User: How does this minibinder sit on its target, the 8-oxo-dGTP diphosphatase from Planctomycetia?

Target: MPNRHEPSPPVHFPPGSPNPRGRRGVVAIILRENHFLVIRRSQFVSAPGLLCFAGGGIEAGESESEALVREMREELALEVLPGERVWQSVTAWGTQLAWWTAEIPAESTPVPNPAEVEEVLWLPASELRIRAGMLPSMPQFLDAWSAGHLKLPISPH

Starting design: SDLLFAFYLPPPEQFKNAEELREQMKHFEEKHEEHIKFMKEDGISDETIERVTKQYNKLMKLFEKFLKEFEKQQQ

Structure prediction before any mutation:
């Protein structure tokens, strides 16, 4: 059955192609003790209840790293240190996503903004590979990582 | 971006009555207050807190419109 409020791509825009007029977003890859920071999306946003990494849209005049810092503050009450831009992808709507590593202090506790985030999970790669209910960008990320198109400080294998 | 973070409420069919909706609104308020408390304790700027509070206020307005519709159906 269809999910509530997942907008369809425009009829004349090929799915999965970059849209030059489309929005740009950032995605945070945060690792702690070989576990990824994963969020469950709230019921108030698109693709409600699905799992993804935290992130969001880049605002006018913002760099990718500035957007990353702002989104982590807003979504999770986290102060992050941006690492590297390790990958990019394009959503079915043509939104370009920049995937960045980010560091947090070891004792940091993410605190969900309930408008955007229902819960936080710390999951190892093995769980991400078998979990149902992931935003489509998540299996794309896992495939790219396994194929060597991006590097992280842990093995994809 | 609006495509990634557009706000809207679940379909009305997910709520049985106005009482259930009020309980969801109270739960949401409590979670918002907890999030704000942690942001302040961690030294997150007032500007960021204001942005989060604007999101919260938009959602509360949508909740209240929904509640009004339920109350009309019960008259």
């Amino acid at each position: 059955m269809p999910n509530r409020h997942e907008p369809s791509p425009p009829v004349h825009f090929p799915p999965g192609s970059p849209n030059p007029r489309g929005r740009r977003g950032v995605v945070a890859i945060i690792l702690r003790e070989n576990h990824f920071l994963v969020i469950r999306r709230s019921q108030f946003v698109s693709a409600p209840g699905l799992l993804c990494f935290a992130g969001g849209g880049i605002e006018a005049g913002e760099s990718e790293s500035e957007a990353l810092v702002r989104e982590m503050r807003e979504e999770l009450a986290l102060e992050v240190l941006p690492g590297e831009r390790v990958w990019q992808s394009v959503t079915a709507w043509g939104t370009q996503l920049a995937w960045w590593t980010a560091e947090i202090p070891a004792e940091s506790t993410p605190v969900p903004n309930p408008a955007e985030v229902e819960e936080v999970l710390w999951l190892p790669a093995s769980e991400l590979r078998i979990r149902a209910g992931m935003l489509p960008s998540m299996p794309q990320f896992l495939d790219a990582w396994s194929a060597g198109h991006l590097k992280l400080p842990i093995s994809p294998h | 971006s609006d495509l990634l973070f557009a706000f809207y409420l679940p379909p009305p069919e997910q709520f049985k009555n106005a009482e259930e909706l009020r309980e969801q609104m109270k739960h949401f308020e409590e979670k918002h207050e907890e999030h704000i408390k942690f942001m302040k304790e961690d030294g997150i700027s007032d500007e960021t807190i204001e942005r989060v509070t604007k999101q919260y206020n938009k959602l509360m307005k949508l909740f209240e419109k929904f509640l009004k519709e339920f109350e009309k159906q019960q008259q």

Advisor: Two helices and an N-terminal loop meet the target. Binder Phe7, Phe28, Leu59 and Phe63 gather around target Phe44. Binder His35 hydrogen-bonds to the target backbone, while binder Arg51 forms salt bridges with target Glu59 and Glu74. All structures and binding changes here are computed, with no confirmation by measurement.

User: What about lysine in place of Leu3, alanine in place of Leu4 and Phe7, and threonine in place of Tyr8 in the binder's loop?

Advisor: The leucines only graze the target, while Phe7 and Tyr8 engage its Phe44 and Val45. Predicted binding is reduced. Ala4 gains a backbone hydrogen bond to target Arg41, but positions 7 and 8 largely disengage, which may outweigh it.

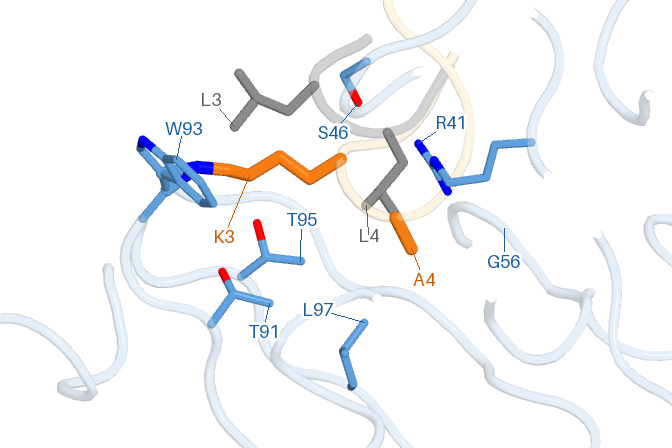
Lysine and alanine in place of Leu3 and Leu4 near target Arg41 and Ser46, with old side chains gray, new ones orange and target residues blue. Each close-up shows one of several predicted models, with close polar atoms joined by dashes; the text counts only contacts that most of the models share.

User: And methionine in place of Leu4, leucine in place of Phe5, aspartate in place of Phe7 and lysine in place of Arg51?

Advisor: Of these, only Phe7 and Arg51 make substantial contacts. Predicted binding is essentially unchanged, so the starting design remains the current lead. Lys51 keeps the salt bridges, and Met4 and Leu5 reach target Val45 and Phe44, perhaps compensating for Phe7.

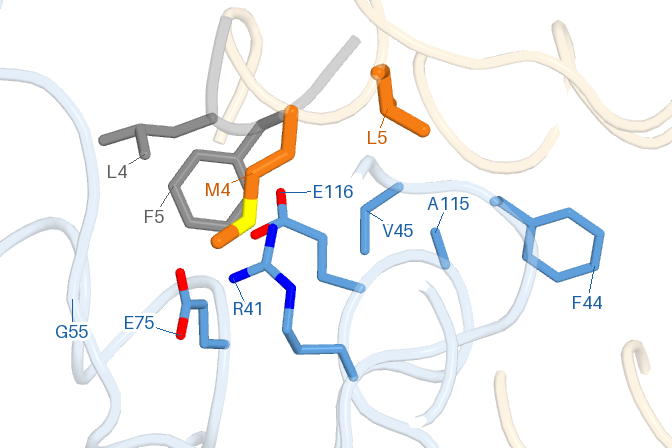
Methionine and leucine in place of Leu4 and Phe5, near target Phe44 and Val45.

User: What does methionine in place of Gln55 do?

Advisor: This second-helix glutamine hydrogen-bonds to target Asn113 and Glu116. The candidate is a poorer predicted binder, with no reliable placement. A long nonpolar side chain may suit this polar spot badly.

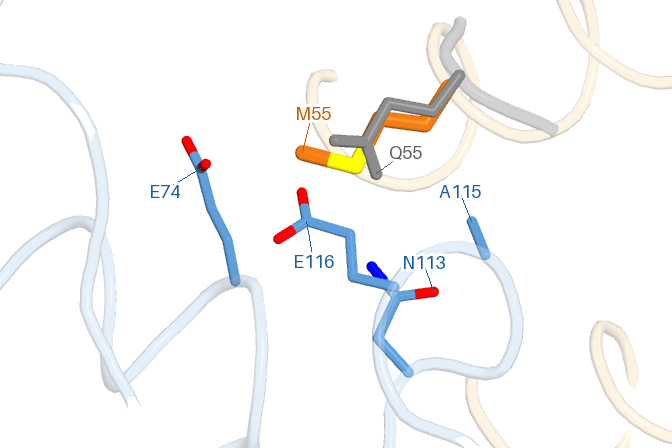
Methionine in place of Gln55, near target Asn113 and Glu116.

User: How about valine in place of Tyr8 and His35, glutamine in place of Leu9 and tyrosine in place of Thr48?

Advisor: Tyr8 and Leu9 contact target Arg4 and Phe44, His35 bonds to the backbone of target Glu74, Val111 and Pro112, and Thr48 meets target Arg73 and Glu74. This candidate comes out far behind in the prediction. Its position is uncertain, and no single substitution can be blamed.

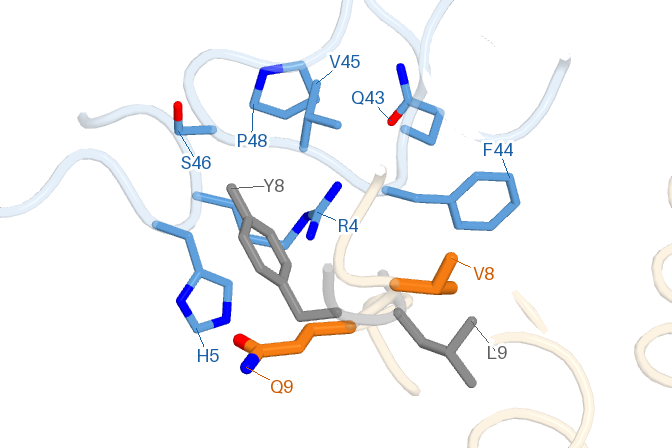
Valine and glutamine in place of Tyr8 and Leu9, overlaid on the earlier pose near target Arg4 and Phe44.

User: And valine in place of His32?

Advisor: His32, in the first helix, just brushes target Pro114. Predicted binding stays about level. Valine does likewise, suggesting a peripheral position.

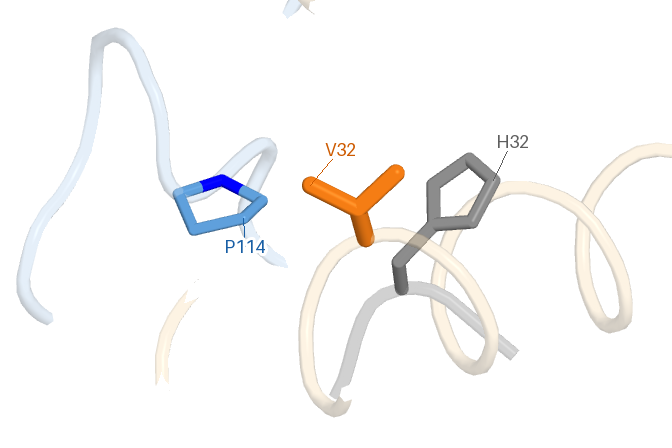
Valine in place of His32, near target Pro114.

User: What about serine in place of Thr48?

Advisor: From the second helix, Thr48 rests against target Arg73 and Glu74. Serine is predicted to boost binding and enters the current lead. It scarcely touches the target, but binder Glu34 now meets target Val111, and binder His35 bonds to target Asn113's backbone. Losing a methyl group may let the helices settle differently.

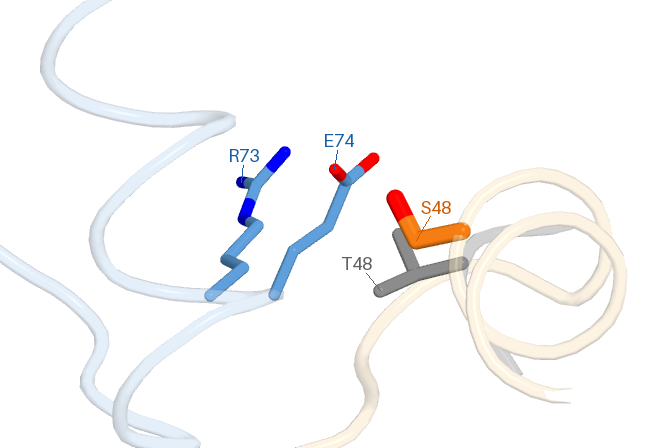
Serine in place of Thr48, near target Arg73 and Glu74.

User: What happens with methionine in place of Phe7, glutamate in place of Lys31, proline in place of His35 and glycine in place of Met39?

Advisor: Besides the Phe7 and His35 contacts, Lys31 touches target Pro114 and Met39 touches target Ala77. Predicted binding is greatly reduced, and no dependable pose emerges. Proline and glycine could destabilize the first helix, though their effects are not isolated.

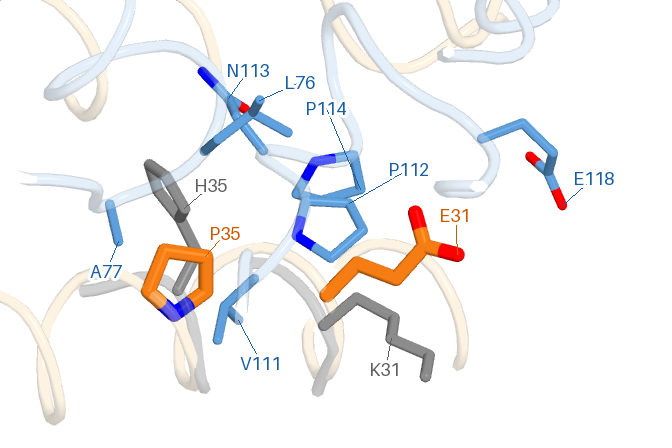
Proline and glutamate in place of His35 and Lys31, overlaid on the earlier pose near target Val111 and Pro114.

User: And tyrosine in place of Phe7?

Advisor: Phe7 lies against target Phe44, Val45, Ala115 and Glu116. The prediction is about even, so phenylalanine stays. Tyrosine adds a hydrogen bond to target Glu116, which may only repay the cost of shedding water.

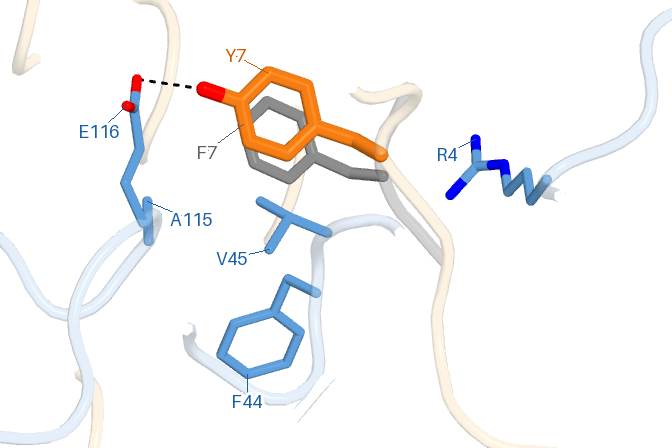
Tyrosine in place of Phe7, near target Phe44 and Glu116.

User: How does proline in place of Asp2 fare?

Advisor: This loop aspartate touches target Arg23. Predicted binding is effectively unchanged. Proline makes no lasting contact, so that interaction seems dispensable.

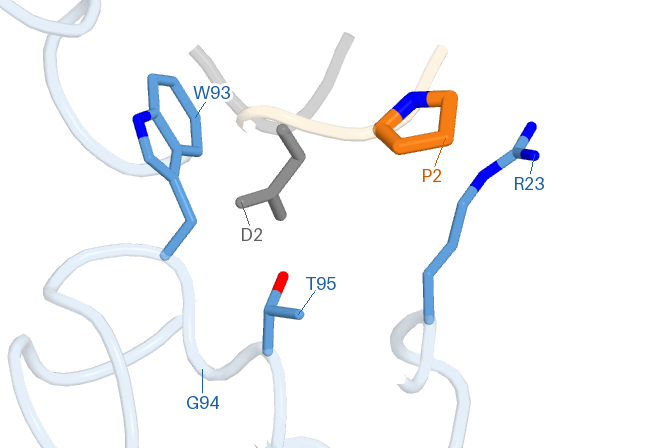
Proline in place of Asp2, near target Arg23.

User: What about methionine in place of Leu4, phenylalanine in place of Leu9, asparagine in place of Phe38 and histidine in place of Arg51?

Advisor: Leu4 is marginal, Leu9 meets target Phe44, Phe38 covers target Val111, and Arg51 supplies the salt bridges. The set is predicted to diminish binding sharply, leaving no trustworthy pose. Losing both nonpolar packing and positive charge is a plausible cause.

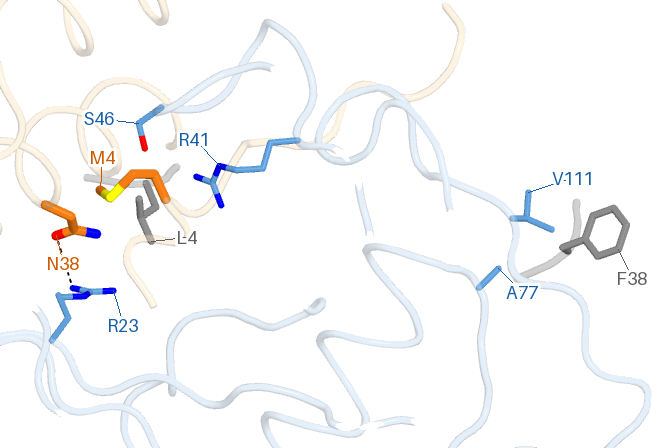
Methionine and asparagine in place of Leu4 and Phe38, with target Arg41 and Val111.

User: And tyrosine in place of His35?

Advisor: In the current lead, His35 hydrogen-bonds to the backbone of target Glu74, Val111 and Asn113. Tyrosine comes out ahead in the prediction and is carried forward. It bonds to the backbone of target Glu74, Leu76 and Ala77 and lies along target Val111 through Pro114. Its longer reach probably bridges these two stretches better.

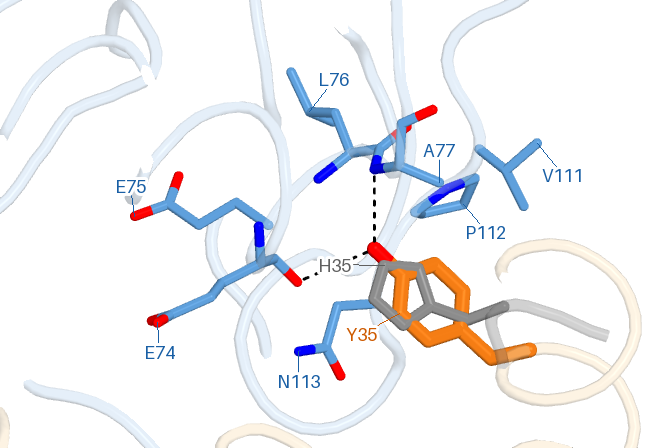
Tyrosine in place of His35, near target Glu74, Ala77 and Val111.

User: What does leucine in place of Phe28 do?

Advisor: This first-helix ring contacts target Phe44, Pro114 and Ala115. Predicted binding is much the same, and the current lead stands. Leucine retains the first two contacts, so a smaller nonpolar group apparently suffices.

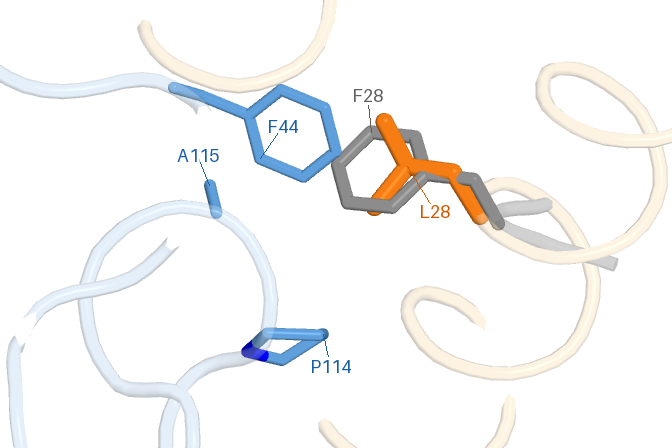
Leucine in place of Phe28, near target Phe44 and Pro114.

User: And threonine in place of Gln55?

Advisor: Gln55 still bonds to target Asn113 and Glu116. The candidate roughly ties in the prediction and is not kept. Threonine merely grazes target Ala115, so losing those bonds seems insufficient to explain methionine's earlier result.

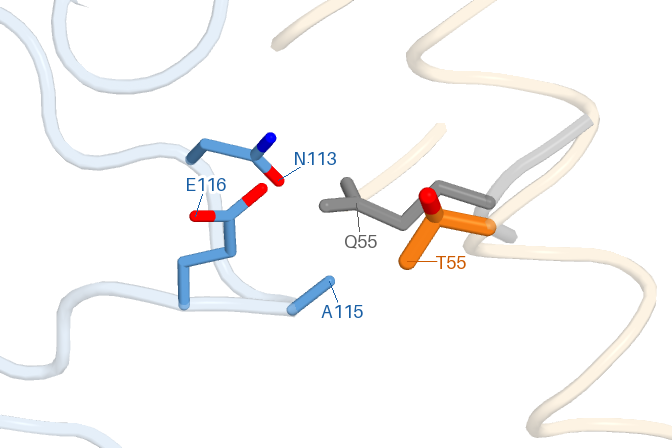
Threonine in place of Gln55, near target Asn113 and Ala115.

User: How about asparagine in place of Tyr35?

Advisor: Tyr35 spans the target stretches around Ala77 and Pro112. Asparagine gives a far poorer predicted binder that cannot be placed reliably. Although it can hydrogen-bond, it probably lacks the ring's reach and packing surface.

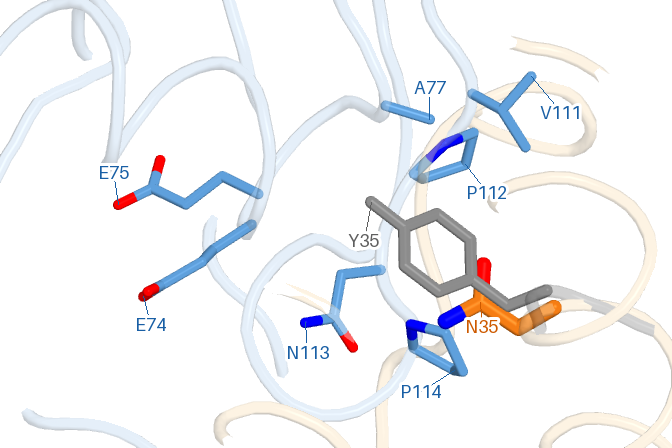
Asparagine in place of Tyr35, overlaid on the earlier pose near target Ala77 and Pro112.

User: And tyrosine in place of Phe5?

Advisor: This loop residue skims several target residues, including Arg41 and Val45. Predicted binding hardly moves. Tyrosine instead skims target Pro20, Arg23 and Thr95, so neither ring appears firmly seated.

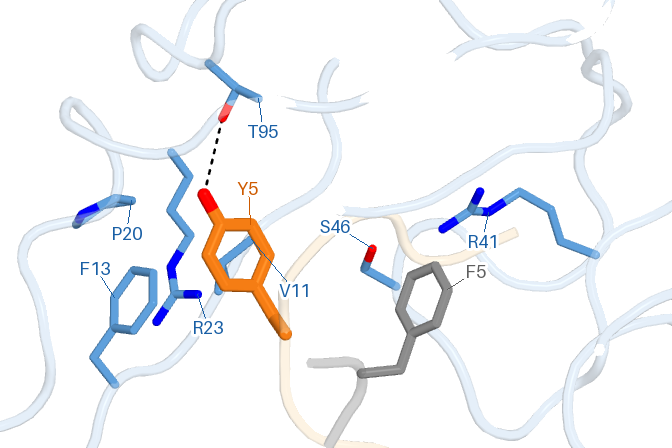
Tyrosine in place of Phe5, near target Pro20 and Arg23.

User: What about glutamine in place of Leu3 and Ser48, methionine in place of Tyr8 and valine in place of Tyr35?

Advisor: Leu3 meets target Arg23, Ser48 brushes target Arg73, Tyr8 follows target Phe44 through Ser46, and Tyr35 forms its bridge. The candidate falls far behind in the prediction, without a credible pose. Losing Tyr35 might be enough, given the asparagine result, but the other substitutions may contribute.

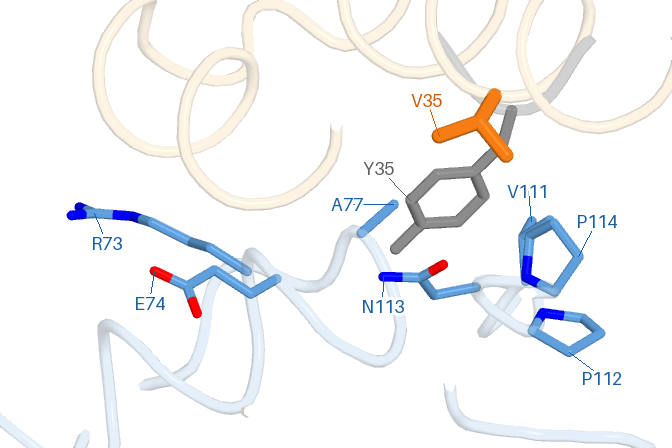
Valine in place of Tyr35, overlaid on the earlier pose near target Ala77 and Val111.

User: And alanine in place of Gln24, with leucine in place of Phe28, Ile44 and Phe63?

Advisor: Gln24, in the first helix, has no stable contact. Both phenylalanines touch target Phe44, while binder Ile44, between the helices, meets target Arg73, Ala77 and Glu79. Predicted binding is improved, making this the current lead.

The pose shifts: Ala24, Leu28 and Leu63 all contact target Phe44, while binder Phe7 leaves it. Leu44 keeps target Arg73 and Ala77, and binder Pro10, Gln14 and Phe15 gain target Val45, Pro48 and Gln43, respectively. Smaller side chains may allow this reseating, but the credit belongs to the set.

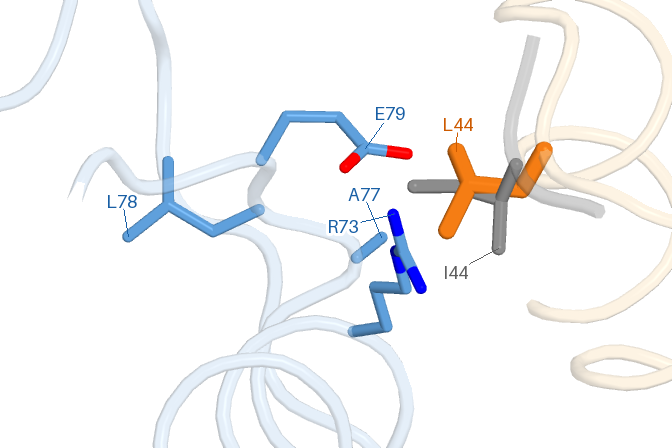
Leucine in place of Ile44, near target Arg73 and Ala77.

User: Which design is best overall?

Advisor: The best predicted binder is: SDLLFAFYLPPPEQFKNAEELREAMKHLEEKHEEYIKFMKEDGLSDESIERVTKQYNKLMKLLEKFLKEFEKQQQ

It carries Ala24, Leu28, Tyr35, Leu44, Ser48 and Leu63, and comes out far ahead of the start in the prediction, with a confidently modelled interface.

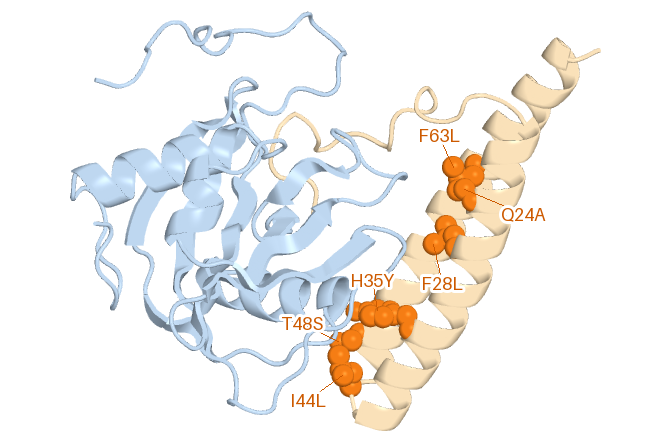
The final complex, with target pale blue, binder pale orange and side chains that differ from the start as orange spheres.

User: What does this target want from a binder?

Advisor: Most clearly, the predictions favor a hydrogen-bonding ring at binder position 35, with tyrosine ahead of histidine. They also favor nonpolar residues at 24, 28, 59 and 63 around target Phe44, where aromatic rings are not required, and serine over threonine at 48. The best design retains Phe38's nonpolar packing and a positive charge at 51 facing target Glu59 and Glu74, though neither is varied alone.

The predictions argue against short side chains at binder position 35 and methionine at 55. Less certainly, because other substitutions come with them, they disfavor stripping both rings from 7 and 8 or putting helix breakers in the first helix.